Biochemist: The target is the head-to-tail stopper from Reyvirus: MADGFAFPYMVQTYSTVLDSWYDGSTWQDIRDASVALRDTARRTAANTEKRIVYRVPGSTEYGRDSRESLHIVWQGKRVPDWLGQSVASN

The starting nanobody, numbered sequentially along its chain, is: QVQLQESGGGLVQPGGSLRLSCAASGDISSILIMGWYRQSPGKQRELVATINFQGITTHVYSVKGRFTISRENAKNAWYLQMNSLKPEDTGVYYCHALLRSGQISWGQGTQVTVSS

Predicted structure:
Amino acid sequence: MADGFAFPYMVQTYSTVLDSWYDGSTWQDIRDASVALRDTARRTAANTEKRIVYRVPGSTEYGRDSRESLHIVWQGKRVPDWLGQSVASN
Amino acid sequence: QVQLQESGGGLVQPGGSLRLSCAASGDISSILIMGWYRQSPGKQRELVATINFQGITTHVYSVKGRFTISRENAKNAWYLQMNSLKPEDTGVYYCHALLRSGQISWGQGTQVTVSS
Repeated sequence: MADGFAFPYMVQTYSTVLDSWYDGSTWQDIRDASVALRDTARRTAANTEKRIVYRVPGSTEYGRDSRESLHIVWQGKRVPDWLGQSVASN
Repeated sequence: QVQLQESGGGLVQPGGSLRLSCAASGDISSILIMGWYRQSPGKQRELVATINFQGITTHVYSVKGRFTISRENAKNAWYLQMNSLKPEDTGVYYCHALLRSGQISWGQGTQVTVSS
């Protein structure tokens, strides 16, 4: 059985002042992470880079690559309306 | 469900190059992130590189400058160009896809051997 983060999706925002990403809230699924990302977008400047990453521990050695090996789910300045939406009945 | 099939592995001398390919079939629209892991003898499987649907890439420090992940949207495929290969790059390379469901789909693996 692979050990994973209970809340692998993480919202992050980029600080141009510190030239680094800030870690924000963590979530179990992309839907909740996307809601949190939109809330973050309302509270930050329009041109602030923000993203959802997926942390994948357990499939790499130790913690080194898990911290450095973020899977970038989405990154950008304007969060698209479709991000995190479940498939509607078609 | 997504099925993945790797190709391009082989035996190469140090300093040489190989290009791995991964072809995806099935529910392609469910894929959030595509990428490669590798497993060296006696070690756990480790991440090598990822690419998302926006084309944003990550590479682990040990391969930066030598390996490049890319994708070809028309073929539902992604690739790992491996240059300046070293013996420590030897291992089984697996393509993977992170799906919207949170599941990870894996290929069967392709052997890369770097030996003088």

Structural biologist: All structures and binding effects here are inferred by computation, not observed.

Biochemist: Does the nanobody mutant T58→N + G102→N bind less well than the starting design?

Structural biologist: No, it is predicted to bind better. In CDR2, T58 rests against target I72, whereas N58 contacts target L70 and hydrogen-bonds to the backbone of S69. In CDR3, N102 adds hydrogen bonds to target Y9 and the Q28 backbone, where glycine hardly reaches the surface. Either amide could explain the gain, and both carry forward.

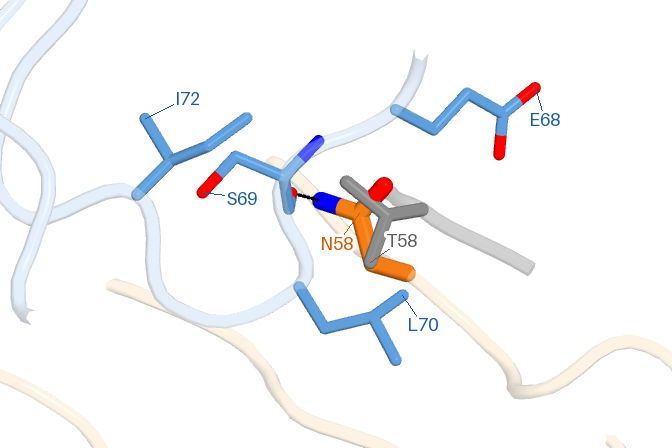
T58→N near target S69, L70 and I72, with the old side chain gray, the new one orange and target residues blue. The close-ups each come from a single predicted structure, whose polar contacts are dashed; the text follows the consensus of the predictions, so the two can differ.

Biochemist: Would I56→Y + H59→F + I104→E be worth keeping?

Structural biologist: Yes, predicted binding improves, so all three stay. In CDR2, Y56 lies against target I72 and Q75, which isoleucine only grazes; positions 59 and 104 remain peripheral. The nanobody also shifts, its L32 gaining target W82 and its T50 hydrogen-bonding to target H71, while its I33 loses some packing. The broader tyrosine plausibly helps, but its share is not isolated.

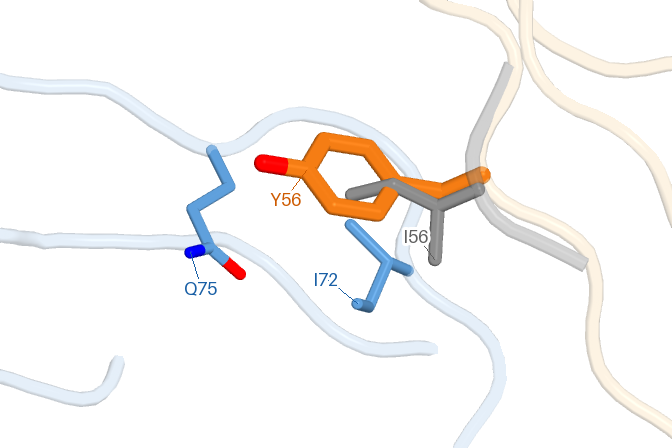
I56→Y beside target I72 and Q75.

Biochemist: Is Y56→I + F59→H + N102→G stronger or weaker than the best design so far?

Structural biologist: Weaker, the predictions say, so it is dropped. I56 keeps target I72 but loses Q75. In the current pose N102 hydrogen-bonds to target D29 and lies along D29, I30 and R31, and glycine gives up nearly all of that. Position 59 makes little contact either way, so the other two losses are likelier causes.

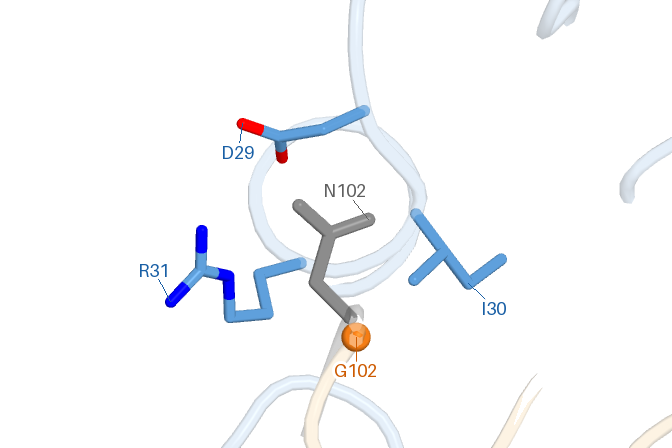
N102→G beside target D29, I30 and R31.

Biochemist: Is binding lower or higher after N58→Y + N102→H?

Structural biologist: Far lower in the prediction, with no reliable docking arrangement, so both asparagines stay. N58 now hydrogen-bonds to the backbone of target strand residues L70 and I72, and N102 to target D29. Rings may be unable to reproduce those bonds in the same space.

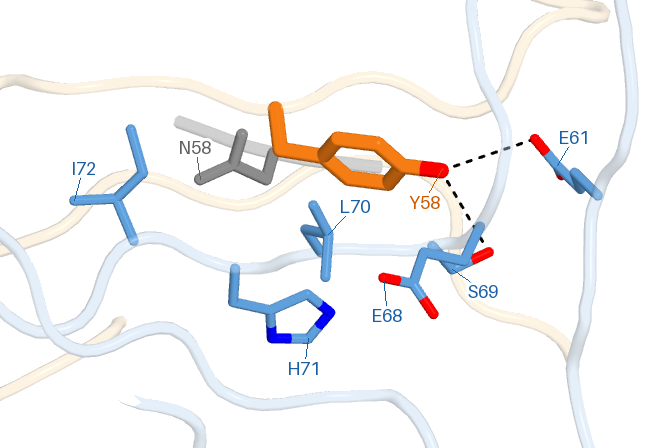
N58→Y near target L70, H71 and I72.

Biochemist: Does T50→Q + F59→T bind less well than the best design so far?

Structural biologist: Yes, much less well by prediction, and it is rejected. CDR2's T50 both touches and hydrogen-bonds to target H71, while F59 is marginal. Glutamine may be too long for that close fit, though the mutant cannot be placed with enough certainty to tell.

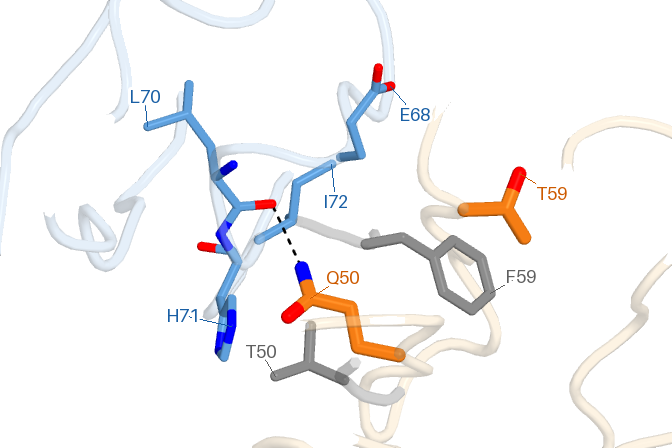
T50→Q + F59→T near target L70, H71 and I72.

Biochemist: Would N58→T alone be worth adopting?

Structural biologist: No, computed binding declines sharply. Threonine loses both hydrogen bonds to the target backbone at L70 and I72. The nanobody shifts, and its T50 loses the bond to target H71. This isolates position 58, and suggests that asparagine's amide, which can both donate and accept hydrogen bonds, anchors CDR2 to the strand.

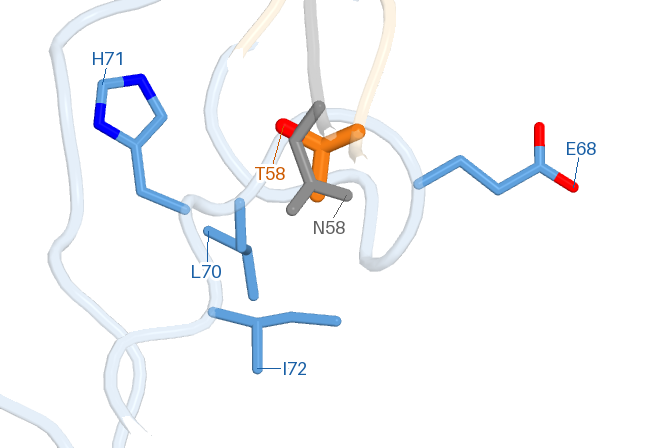
N58→T near target L70, H71 and I72.

Biochemist: Is T50→V + F59→A + L98→F a stronger or weaker binder?

Structural biologist: Much weaker as modelled, with no trustworthy pose, and it is set aside. Valine matches threonine's shape but lacks the hydroxyl for bonding to target H71. CDR3's L98 sits against target Y9 and I30, where phenylalanine might crowd. None of the three substitutions can be singled out.

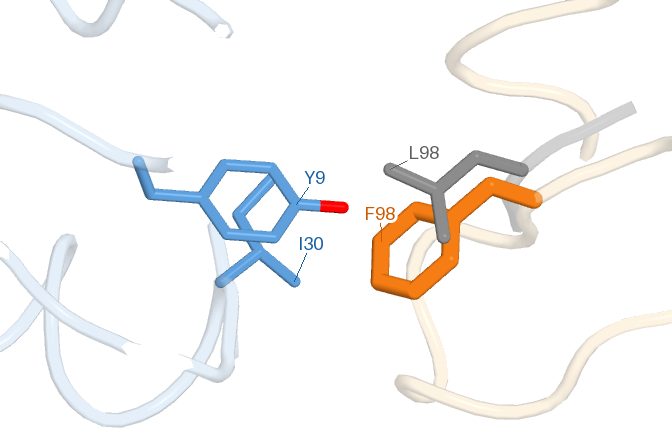
L98→F near target Y9 and I30.

Biochemist: Is binding lower or higher after R100→G?

Structural biologist: Predicted binding is far lower, so arginine stays. Its long side chain stretches from CDR3 across target W82 and V87, whereas glycine only brushes target I30. The pose shifts, and nanobody L32 loses W82 too. Lost packing and a floppier loop could both contribute.

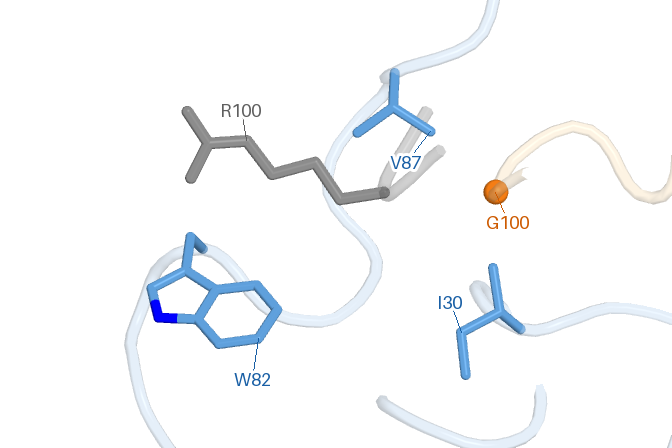
R100→G with target I30, W82 and V87.

Biochemist: Does L32→G + F59→I + L99→Y bind less well than the best design so far?

Structural biologist: Yes, it is expected to bind far less well, lacks a convincing pose and is discarded. CDR1's L32 covers hydrophobic target residues V73, W82 and L83, while F59 and L99 make only glancing contact. Removing that leucine is the natural suspect, though it is not tested alone.

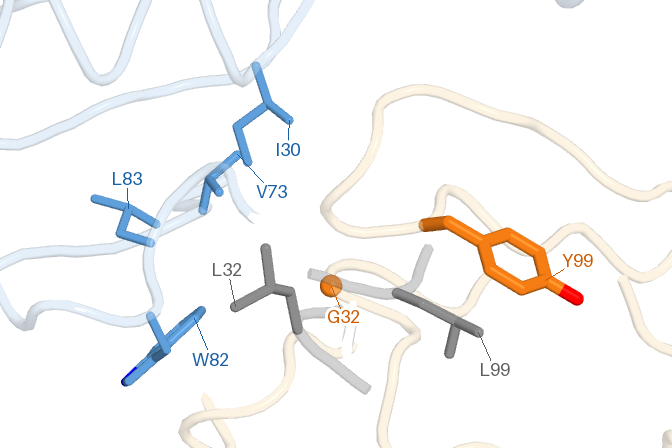
L32→G + L99→Y near target I30, V73, W82 and L83.

Biochemist: Would S101→R be worth keeping?

Structural biologist: No, modelled binding falls steeply. In CDR3, serine skims target R31; arginine instead skims target Q85, V87 and A88, and nanobody Y61 loses target D65. Repulsion from R31 is conceivable, but these small contact changes do not explain so large a drop.

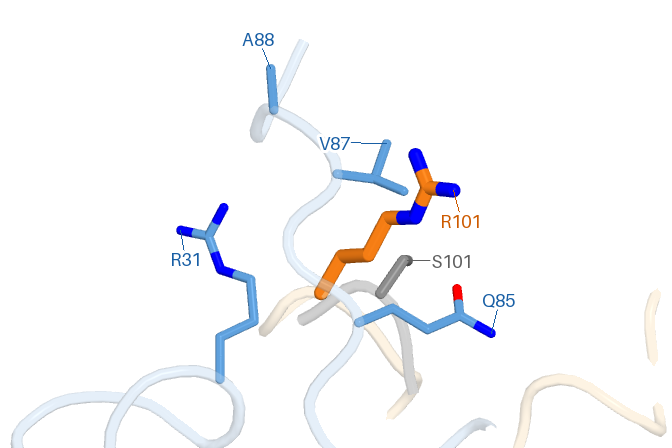
S101→R with target R31, Q85, V87 and A88.

Biochemist: Is Q54→L + R100→K stronger or weaker?

Structural biologist: Far weaker by prediction, with no dependable placement, so neither is adopted. CDR2's Q54 leans on target W74 and hydrogen-bonds to the Q75 backbone, which a leucine side chain cannot do. Lysine keeps the charge at 100 but lacks arginine's flat end, which may suit target W82.

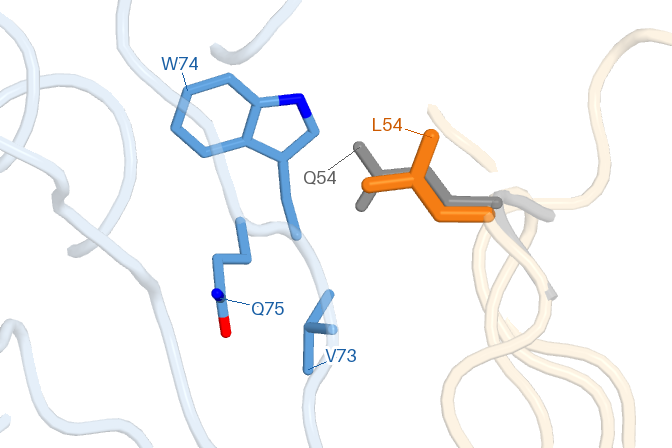
Q54→L, laid onto the earlier design's pose, near target V73, W74 and Q75.

Biochemist: Is binding lower or higher after S101→N?

Structural biologist: Higher in the prediction, and this becomes the best design so far. Like serine, asparagine only skims target R31. Elsewhere, nanobody N52 gains contact with target I72, and nanobody H96 with target M1. The benefit may be indirect, since the local contacts do not account for it.

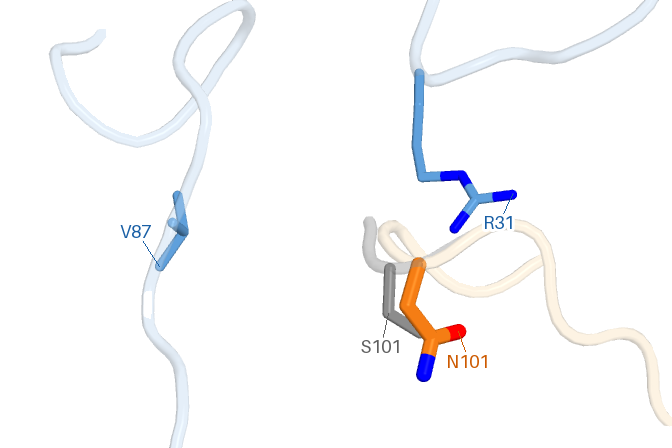
S101→N near target R31 and V87.

Biochemist: Does N58→L bind less well than that design?

Structural biologist: Yes, far less well in the model, so N58 stays. Leucine is close to asparagine in size, but loses the bonds to the target's L70 and I72 backbone, and the nanobody shifts. Together with the threonine result, this points to a need for the amide, with its particular reach and polarity.

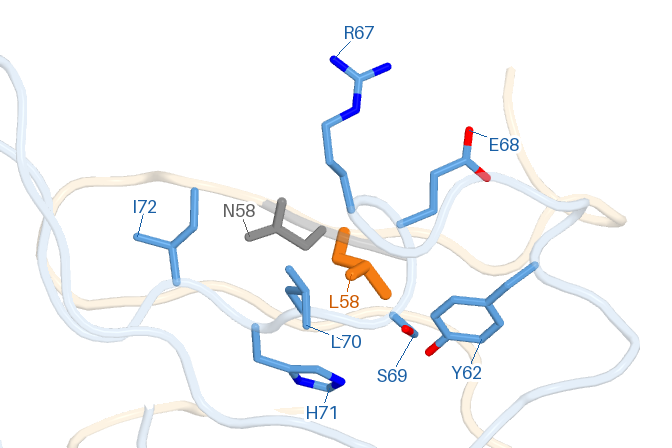
N58→L near target S69, L70, H71 and I72.

Biochemist: Would H96→Y be worth adopting?

Structural biologist: No, predicted binding drops a great deal. This CDR3 residue trades contact with target M1 for H71. The pose shifts: nanobody Y37 now hydrogen-bonds to H71, T50 no longer does, and L32 leaves target W82. The larger ring seems to gain its contact at the expense of the wider fit.

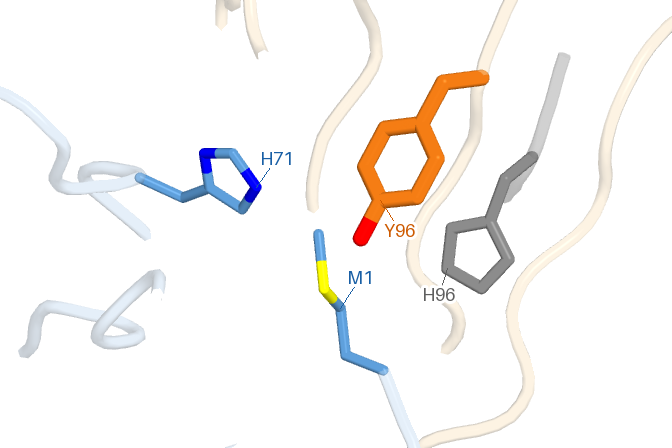
H96→Y with target M1 and H71.

Biochemist: Is I33→L a stronger or weaker binder?

Structural biologist: It is predicted to be stronger, and it is kept. Yet isoleucine at this CDR1 position presses against target V73, while leucine only lightly touches target I72 and V73. The contacts do not explain the gain; perhaps moving the branch away from the backbone eases the loop's fit.

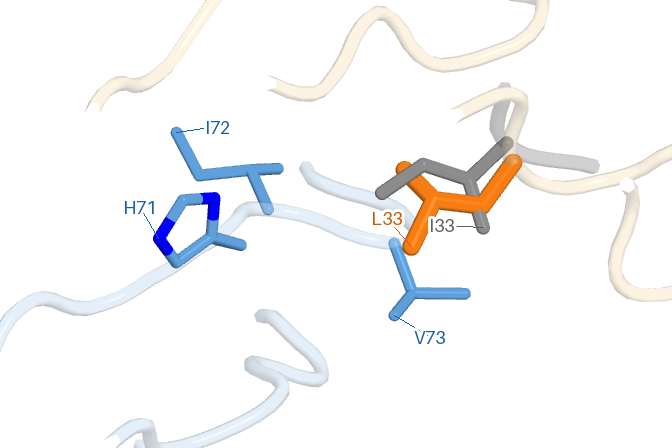
I33→L near target H71, I72 and V73.

Biochemist: Is binding lower or higher after L32→Y + T50→Y?

Structural biologist: Much lower as computed, with no credible pose, so both are rejected. L32 fits against target V73 and W82, and T50 against target H71. Tyrosine may be too bulky at either site.

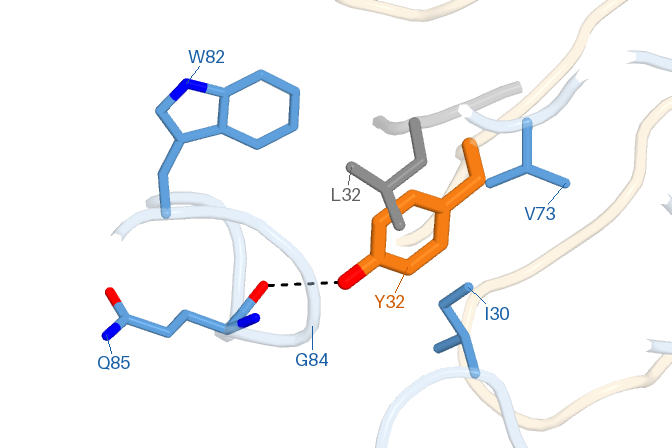
L32→Y near target I30, V73 and W82.

Biochemist: Does Q54→Y + Y56→A bind less well than the best design so far?

Structural biologist: Yes, predicted binding is far poorer and the docking is uncertain, so it is dropped. Tyrosine replaces the amide that bonds to the target's Q75 backbone, and alanine removes the ring lying on target I72 and Q75. Either could be responsible.

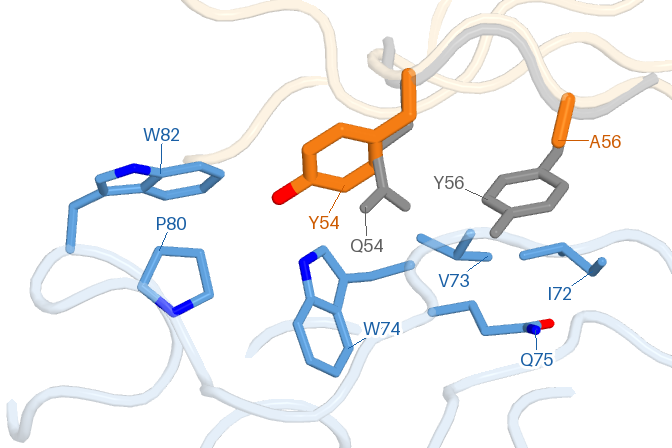
Q54→Y + Y56→A, laid onto the earlier design's pose, near target I72, W74 and Q75.

Biochemist: Which design is best overall?

Structural biologist: The one carrying I33→L + I56→Y + T58→N + H59→F + S101→N + G102→N + I104→E. It is predicted to bind far better than the start, with a confidently modelled interface.

Its sequence is: QVQLQESGGGLVQPGGSLRLSCAASGDISSILLMGWYRQSPGKQRELVATINFQGYTNFVYSVKGRFTISRENAKNAWYLQMNSLKPEDTGVYYCHALLRNNQESWGQGTQVTVSS

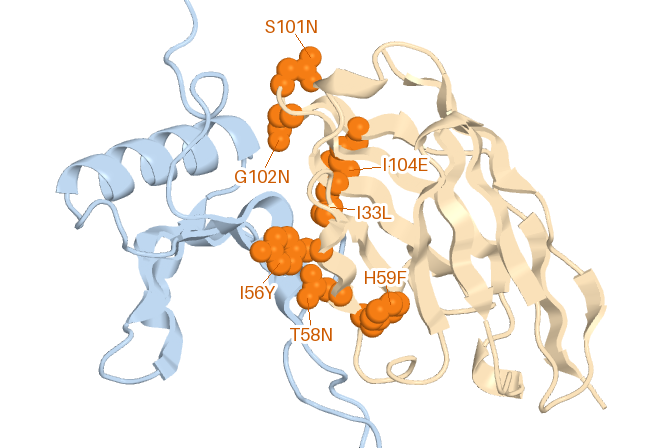
The final complex, with the target pale blue, the nanobody pale orange and side chains that differ from the start as orange spheres.

Biochemist: So what does this target want from a binder?

Structural biologist: The predictions favor polar partners for the backbone of its L70 to Q75 strand: nanobody N52, Q54 and, most clearly, N58. Alongside them, they favor small, hydroxyl-bearing T50 at target H71 and aromatic Y56 over target I72 and Q75. Nanobody L32, F53 and R100 cover target W82, L98 meets target Y9 and I30, and N102 bonds to target D29 and the I30 backbone. Leucine at 33 and asparagine at 101 are also preferred, for less evident reasons.

They disfavor threonine or leucine at 58, tyrosine at 96, glycine at 100 and arginine at 101. Replacing nanobody L32, T50 or Q54 also looks risky, although that evidence comes only from combined substitutions.